Nanobody design against a tRNA intron endonuclease domain

A tryptophan, flanked by other aromatic residues on a helix near the N-terminus, is the most distinctive residue of this site. The target is a tRNA intron endonuclease catalytic domain-containing protein from Candidatus Marsarchaeota, and the binder is a 125-residue nanobody. Every structure and binding verdict here came from computation, not experiment.

Target: MSSTLKDFWSIYSIYADLTDQGKKVAYDDELGCILQIKGEKRGYVPLSYDRPLTLKALVEKAKKLEELGWIAVLAIVDEHGTVTYYSVNTRPPSLELLN

Starting nanobody: EVQLVESGGGLVQPGGSLRLSCAASGFTFSNSLMAWFRQAPGKEREGVSGIFVDGDFTYYADSVKGRFTISSDNAKNTVYLQMNSLRPEDTAVYYCARLDIRKDESGRYRKKVYWGKGTLVTVSS

Computed backbone of the complex, before any changes:
Amino acid sequence: MSSTLKDFWSIYSIYADLTDQGKKVAYDDELGCILQIKGEKRGYVPLSYDRPLTLKALVEKAKKLEELGWIAVLAIVDEHGTVTYYSVNTRPPSLELLN
Amino acid sequence: EVQLVESGGGLVQPGGSLRLSCAASGFTFSNSLMAWFRQAPGKEREGVSGIFVDGDFTYYADSVKGRFTISSDNAKNTVYLQMNSLRPEDTAVYYCARLDIRKDESGRYRKKVYWGKGTLVTVSS
Repeated sequence: MSSTLKDFWSIYSIYADLTDQGKKVAYDDELGCILQIKGEKRGYVPLSYDRPLTLKALVEKAKKLEELGWIAVLAIVDEHGTVTYYSVNTRPPSLELLN
Repeated sequence: EVQLVESGGGLVQPGGSLRLSCAASGFTFSNSLMAWFRQAPGKEREGVSGIFVDGDFTYYADSVKGRFTISSDNAKNTVYLQMNSLRPEDTAVYYCARLDIRKDESGRYRKKVYWGKGTLVTVSS
């Protein structure tokens, strides 16, 4: 229950860090992700050091972002508020790559 | 000085509605993350909802989704919480908060929360 507000602090930390980098972003509550609305279509999945997602939940969210055309990026917020970013790719190579 | 003044609490029967207001002063309202928290007797203070005043999002705890709506009137420096379909479990003191995250000189983000005095909501027959 109160864990949704720990996610809220993580979301705010990520939003502030991305804005400091000059990125234009918005939060999508239905997806639970921060979406880059100009430039590259990156979708940031927030994680907090004290509230991890299960691997299943992470993969499901990343697949949903990729289905919608977003590059899935994991954004991890440590106990000091520092954000680290990792690109996540859930798609295997396709036969199109062989042509 | 940052001041947050809540109003609109009271006694209401289950299924009823209340609208809370939080008048803010002493800081720049733009780019503010404003939130409502609540604390029932003997329980930890828990988050209810948040709004990014100049942003494109609102946030709700799962227990209140579909029943509560947060909004702001930026011209009045005021945040609202519309509470519908109230339940006895919603009984608590409701606090307005400003959540402030600032990057310090070392490049780390630090959290600071400014709290209002609270307004009591009682849901009882």

Numbering runs sequentially along each chain, not by an antibody scheme. All swaps were in the binder, each set made on the best design so far.

1. The first swap was L33->F in CDR1, on a starting design that could not be placed reliably on the target. Predicted affinity increased, and the swap was kept. F33 lay against target F8 and Y12, so its ring may have helped seat the binder on the aromatic helix.

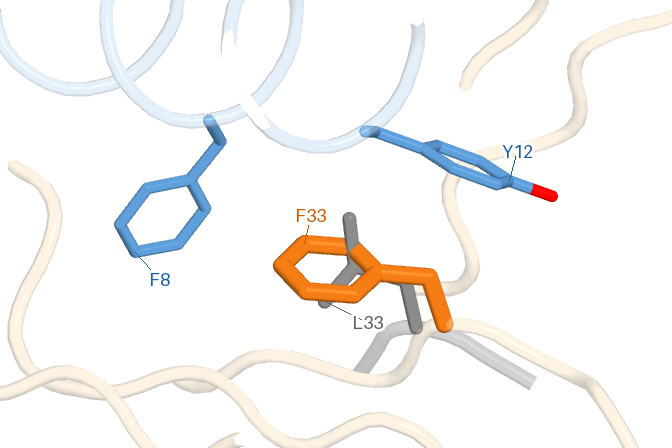
L33->F near target F8 and Y12, with the old side chain in gray, the new one in orange and target residues in blue. Only one of the repeated predictions is pictured each time, with dashes for its possible hydrogen bonds; the text counts only contacts that most of the models share.

2. F52->L in CDR2 replaced a ring resting on target Y12 and Y15. The design was level by the score and was not kept. L52 retained only Y15, while binder K103 gained a salt bridge to target D20. The ring appeared dispensable.

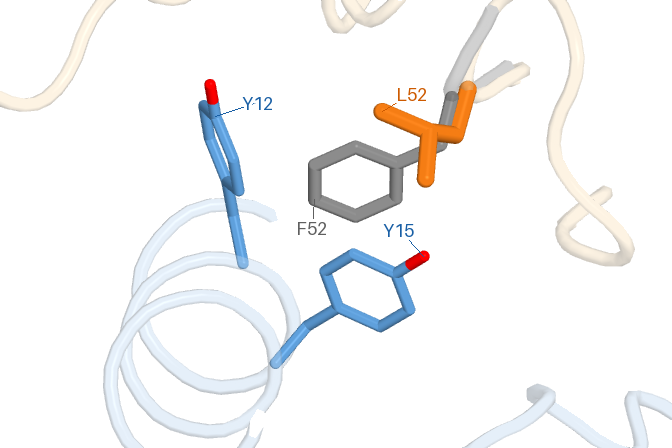
F52->L with target Y12 and Y15.

3. F33->E came with G107->F in CDR3. F33 had contacted target F8 and Y12, and G107 had grazed target T82. Predicted affinity was essentially unchanged, so neither was adopted. E33 still reached Y12, F107 found no lasting partner, and binder D62 hydrogen-bonded to the target M1 backbone. Position 33 apparently did not strictly need a ring.

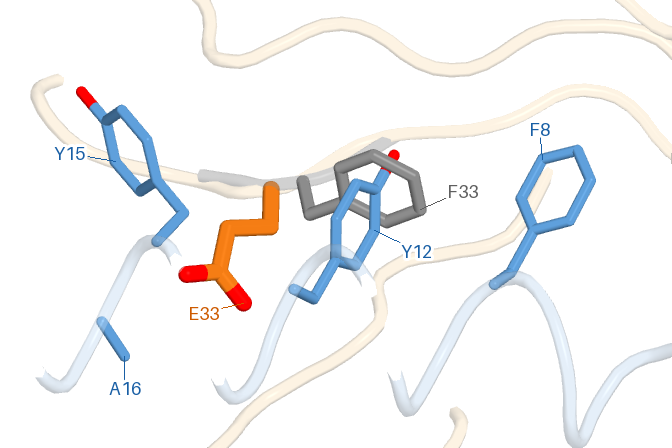
F33->E with target F8, Y12, Y15 and A16.

4. F52->T again replaced the ring on target Y12 and Y15. This design outperformed in silico and became the best so far. T52 touched Y15, and binder F57 reached target V25. Binder K65 and Y109 gained hydrogen bonds to the target's D29 backbone and D20, respectively. A side chain smaller than phenylalanine or leucine may have let the loop settle closer.

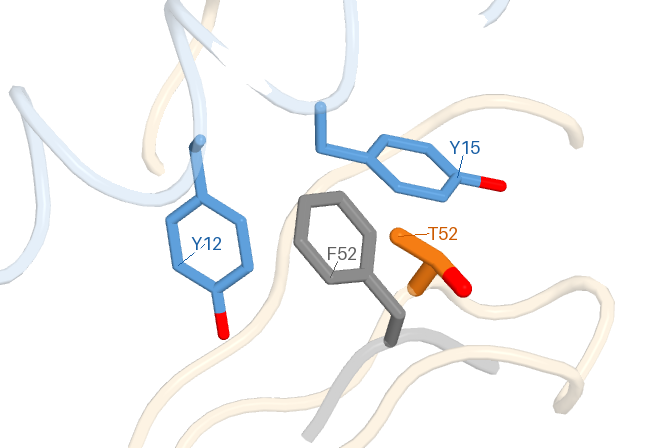
F52->T beside target Y12 and Y15.

5. T52->D and F57->L in CDR2 were combined with L99->Y and I101->Y in CDR3. On the target, T52 had touched Y15, and F57 had covered I11, Y15, V25, A26, Y27 and I34. L99 had met L5, F8, W9 and Y12, and I101 had met W9 and Y12. Predicted affinity decreased sharply, and the set was dropped. No reliable binding mode remained. A buried charge or crowding by the tyrosines could be responsible, but neither was tested alone.

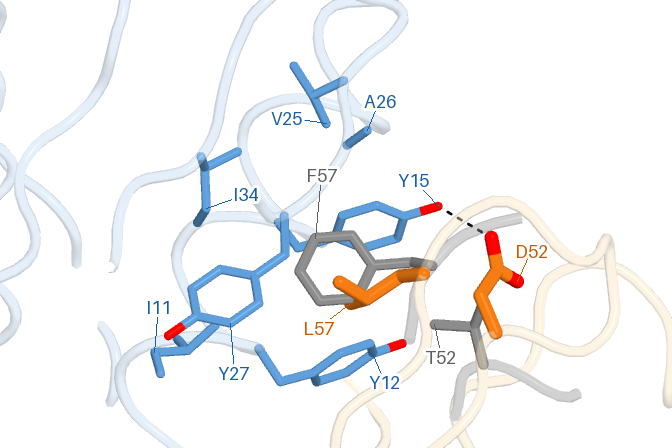
F57->L and T52->D with target I11, Y12, Y15, V25 and Y27.

6. Next came D56->L in CDR2, with I101->A, K111->R and K112->Y in CDR3. D56 had no consistent partner, I101 lay on target W9 and Y12, K111 lay on W9, and K112 skimmed it. The design was inferior by the score and was discarded. L56 reached target K24, R111 kept W9 and hydrogen-bonded to target S13, and Y112 stayed peripheral. A101 hardly reached either ring, a loss that may have outweighed the gains.

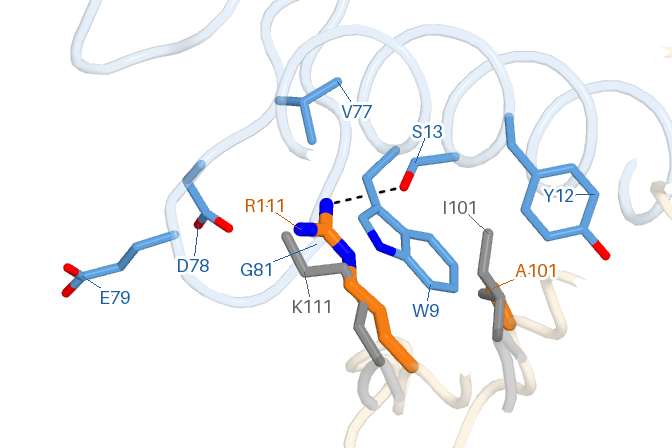
K111->R and I101->A with target W9, Y12 and S13.

7. D56->L was then tried alone, replacing the unengaged aspartate. It performed about equally in silico and was not kept. L56 only brushed target V25 and A26, and binder Y109 lost its bond to target D20. This swap alone was unlikely to explain the previous decline.

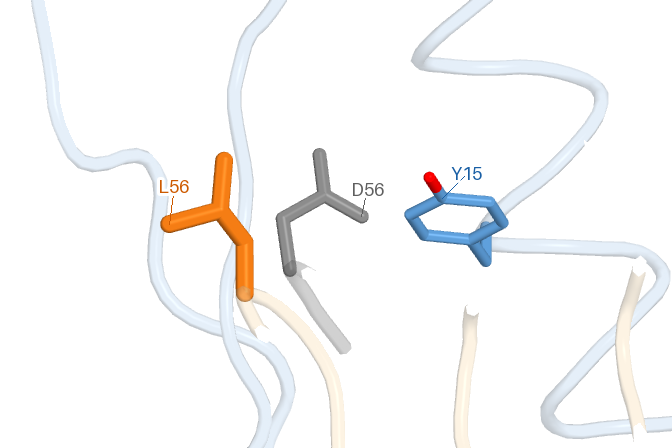
D56->L near target Y15.

8. I101->R and K111->Q changed two residues on target W9, with I101 also touching target Y12. Predicted affinity increased, and both were carried forward. R101 stretched across target W9, Y12, S13 and A16, hydrogen-bonding to S13 and the target G81 backbone. Q111 kept W9, while binder Y109 lost its bond to target D20. Arginine plausibly fitted because its long stem can cover rings while its tip reaches polar groups, though the two swaps were not separated.

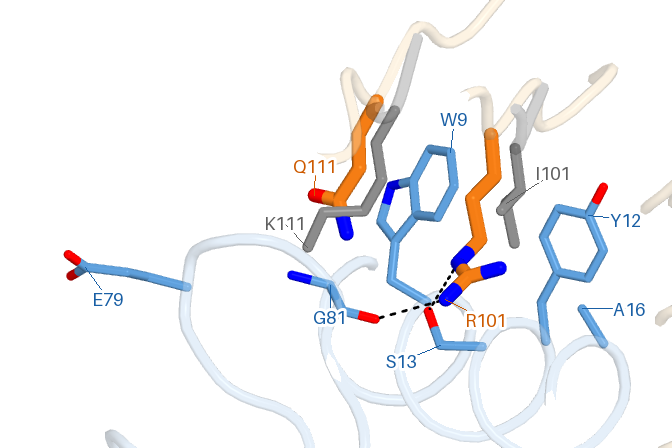
I101->R and K111->Q with target W9, Y12, S13, A16 and G81.

9. This design carried G50->S and Y59->I in CDR2, plus L99->I and Y109->N. On the target, G50 had grazed F8, Y59 had contacted F8, I11 and Y27, and L99 had contacted F8, W9 and Y12. Y109 had rested on H80 and G81, with a backbone hydrogen bond to H80. The design underperformed badly in silico and was dropped. S50 met F8, but I59 lost Y27, and I99 and N109 made only glancing contacts. Binder A35 and V113 also left target F8 and L5. Thinner coverage of the hydrophobic face was the likely cost.

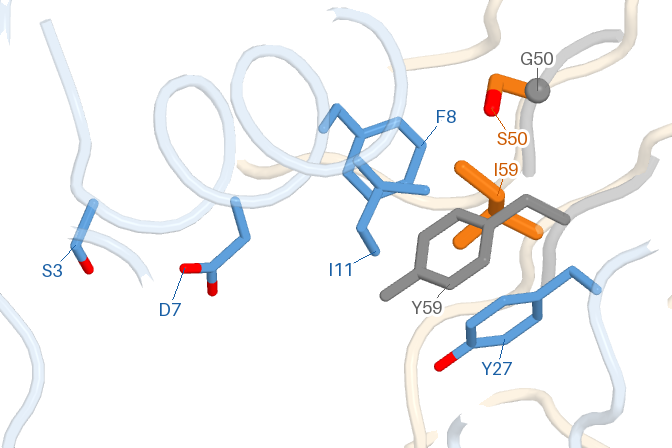
Y59->I and G50->S with target F8, I11 and Y27.

10. Y59->N and Y109->S replaced the tyrosine on target F8, I11 and Y27 and the one on target H80 and G81. The result was far inferior by the score and was set aside. The binder shifted, with N59 holding only Y27 and S109 skimming the surface. Binder F33 and F37 gained target W9, but binder L99 lost F8. Small polar side chains probably could not replace the area of the two rings.

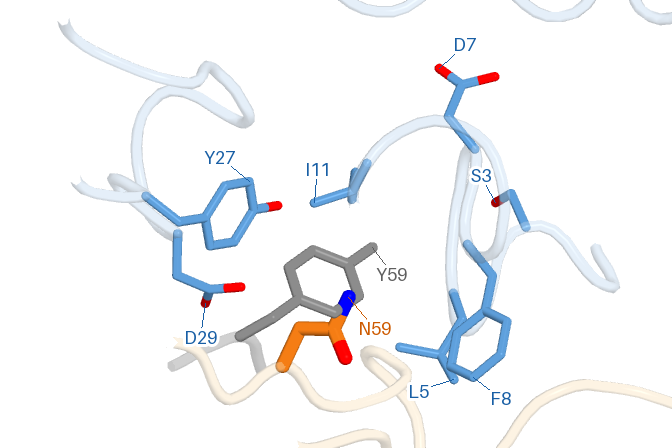
Y59->N with target S3, F8, I11 and Y27.

11. F57->L alone trimmed the residue spanning target I11, Y15, V25, A26, Y27 and I34. Predicted affinity held steady, and F57 stayed. L57 gave up V25 and I34, while binder F33 and D56 gained target F8 and Y15, respectively. Leucine seemed sufficient for this hydrophobic patch.

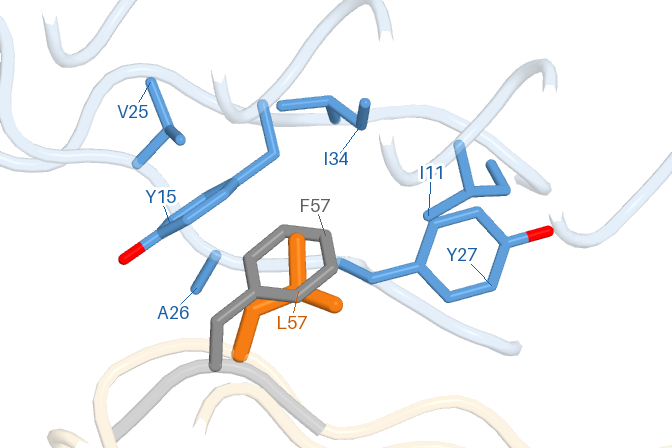
F57->L with target I11, Y15, V25, A26, Y27 and I34.

12. The same F57->L swap was paired with R101->A, removing the arginine that ran from target W9 to A16 and bonded to target S13 and G81. Predicted affinity decreased steeply, and the pair was rejected. L57 held target I11, Y15 and Y27. A101 touched W9 and target Y12 without hydrogen bonds, and binder Y109 lost its backbone bond to target H80. Since F57->L alone was neutral, losing the arginine was the probable cause.

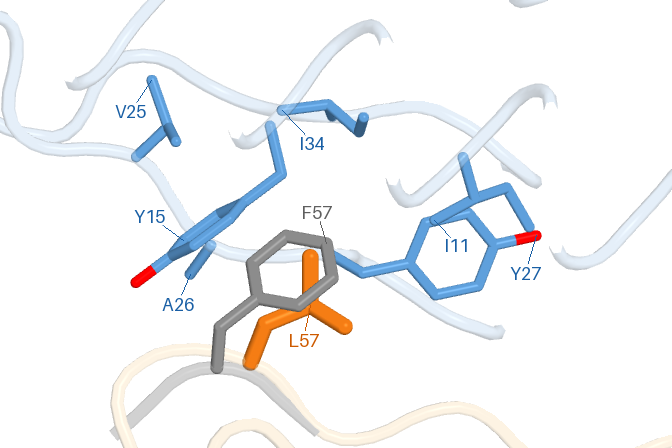
F57->L, in the design also carrying R101->A, with target I11, Y15 and Y27.

13. Y59->G was joined by D100->Y, R108->G and V113->K in CDR3. On the target, Y59 had covered F8, I11 and Y27, D100 had grazed W9, R108 had touched H80, and V113 had touched L5. The design was far inferior by the score and was dropped. G59 scarcely reached F8, Y100 remained marginal, G108 lost contact, and K113 moved to W9. Binder A35 and F37 also left F8. A new salt bridge from binder R101 to target D17 apparently could not offset the lost packing.

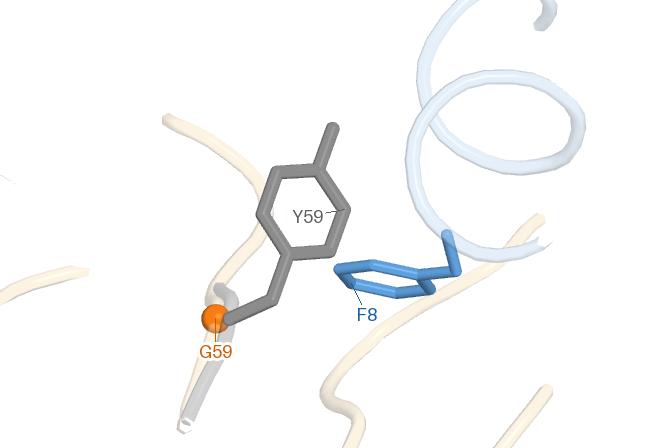
Y59->G near target F8, with the old binder laid onto the new pose.

14. R108->D and Q111->M altered residues on target H80 and W9, respectively. The design underperformed in silico and was not kept. D108 added a hydrogen bond to H80, and M111 touched both W9 and target L5, while binder V113 lost L5. These contacts did not clearly explain the decline.

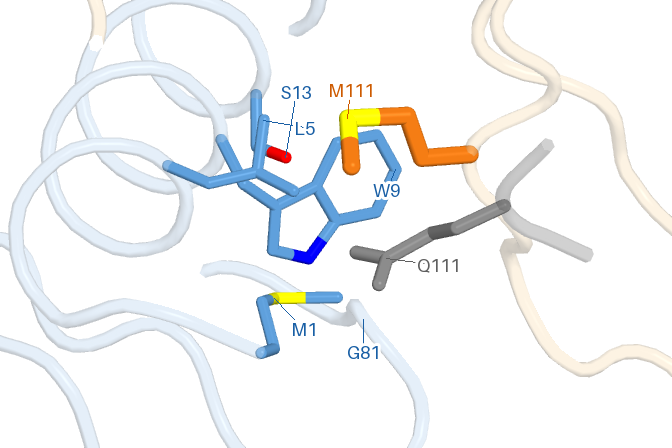
Q111->M with target L5 and W9.

15. D56->L, F57->L and T58->I in CDR2 came with D100->T. D56 had been unengaged, F57 had filled the patch around target I11, Y15 and Y27, and T58 and D100 had skimmed target Y27 and W9. This design was superior by the score, and all four swaps were kept. L56 lay against target Y15, K24 and A26 and made a backbone hydrogen bond with Y27. L57 met target I11, Y12, Y15 and Y27, while I58 and T100 stayed marginal. Binder D54 hydrogen-bonded to Y15 and binder K65 formed a salt bridge with target D29, although CDR3 lost contacts with target H80. Each leucine had been neutral alone, so the combination may have reseated CDR2 against the target strand.

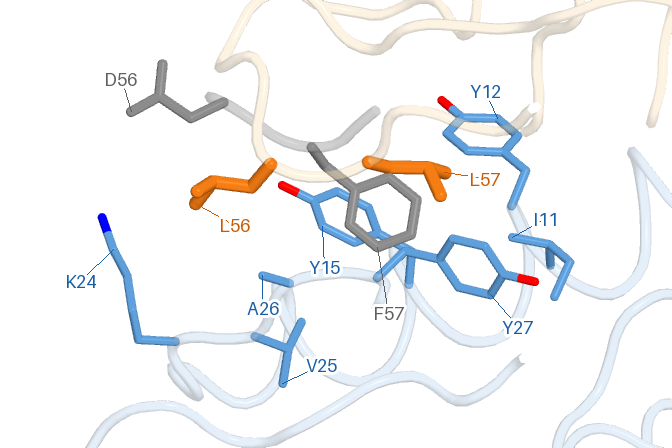
F57->L and D56->L with target I11, Y12, Y15, K24, A26 and Y27.

16. F29->L in CDR1 and K112->Y changed one residue with no regular target contact and another that grazed target W9. Predicted affinity increased, giving a new best design so far. Neither new side chain engaged more than before. Binder R101 traded target Y12, S13 and G81 for a hydrogen bond to the target A16 backbone and a salt bridge with target D20. Binder Y59 also reached target S3. The benefit was presumably indirect, perhaps through loop shape.

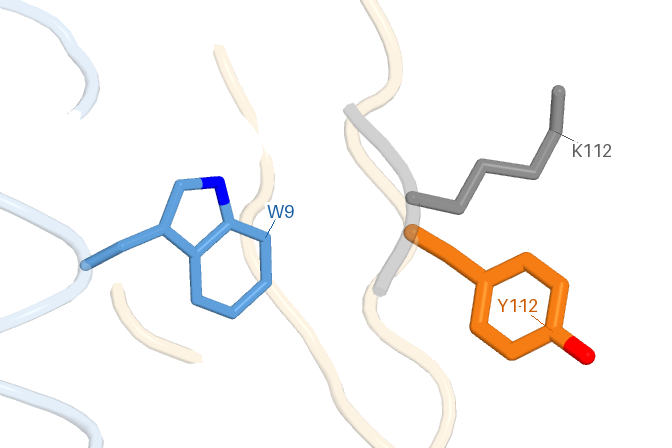
K112->Y near target W9.

17. Y109->F removed a hydroxyl that was again hydrogen-bonded to target D20. The design tied by the score, and Y109 stayed. F109 only brushed D20 and target H80, and binder R108 lost H80. That hydrogen bond seemed to contribute little.

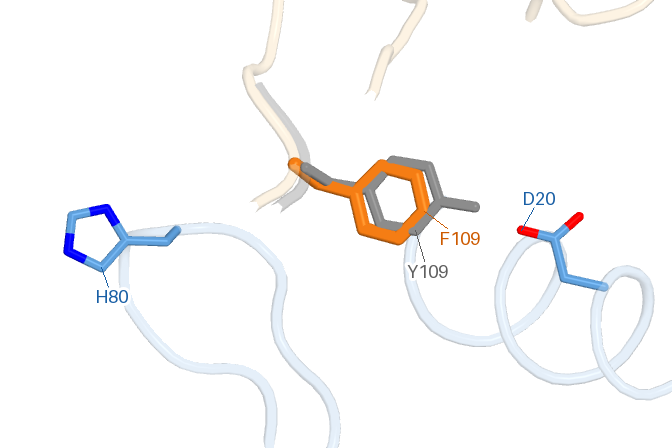
Y109->F with target D20 and H80.

18. S32->V in CDR1 accompanied L56->I, L57->F and I58->H. On the target, S32 had grazed Y12, and I58 had grazed Y27 and D29. L56 had contacted Y15, K24 and A26 and bonded to the Y27 backbone, while L57 had met I11, Y12, Y15 and Y27. The design underperformed heavily in silico and was discarded. V32 lost contact, H58 stayed marginal, and F57 regained its broad patch, but I56 held only K24 and lost the backbone bond. Hydrogen bonds from binder D54 to target Y15, and from binder G47 and Y59 to target S3, also disappeared. The swaps together probably unseated CDR2.

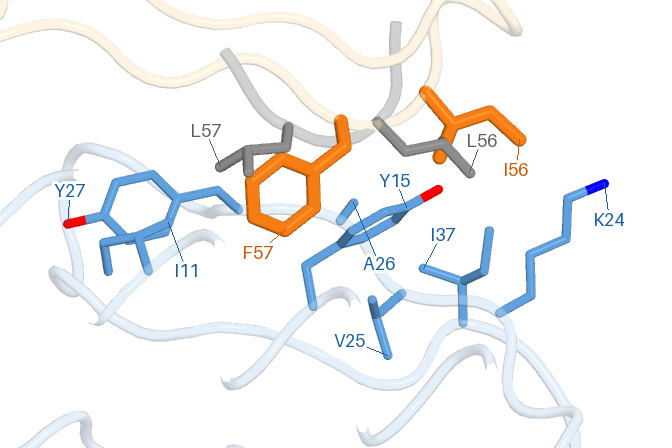
L57->F and L56->I with target I11, Y15, K24, V25, A26 and Y27.

Design 16 was the best overall, far superior to the start by the score and with a confidently modelled interface. It carried F29->L, L33->F, F52->T, D56->L, F57->L, T58->I, D100->T, I101->R, K111->Q and K112->Y.

Final nanobody: EVQLVESGGGLVQPGGSLRLSCAASGFTLSNSFMAWFRQAPGKEREGVSGITVDGLLIYYADSVKGRFTISSDNAKNTVYLQMNSLRPEDTAVYYCARLTRRKDESGRYRQYVYWGKGTLVTVSS

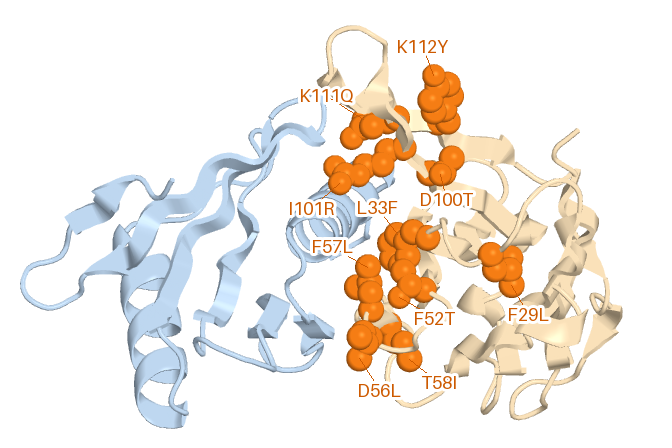
The final complex, with the target in pale blue, the binder in pale orange and side chains that differ from the start as orange spheres.

The predictions favored broad hydrophobic coverage of target L5, F8, W9, I11, Y12, Y15 and Y27. Binder F33, F37, L57, Y59 and L99 supplied much of it, with either leucine or phenylalanine workable at 57. They also favored a small threonine at binder 52, leucine at 56 within the remodelled CDR2, and a long arginine at 101 able to reach polar partners such as target D20. Binder D54 and K65 added polar links to target Y15 and D29, while the hydroxyl of binder Y109 looked optional.

The changes to avoid, by these predictions, were shortening binder 101 to alanine, replacing Y59 or L99, and putting a small polar residue at 109. Most of that evidence came from combined swaps, so it argued more firmly for preserving the whole contact surface than for any single position.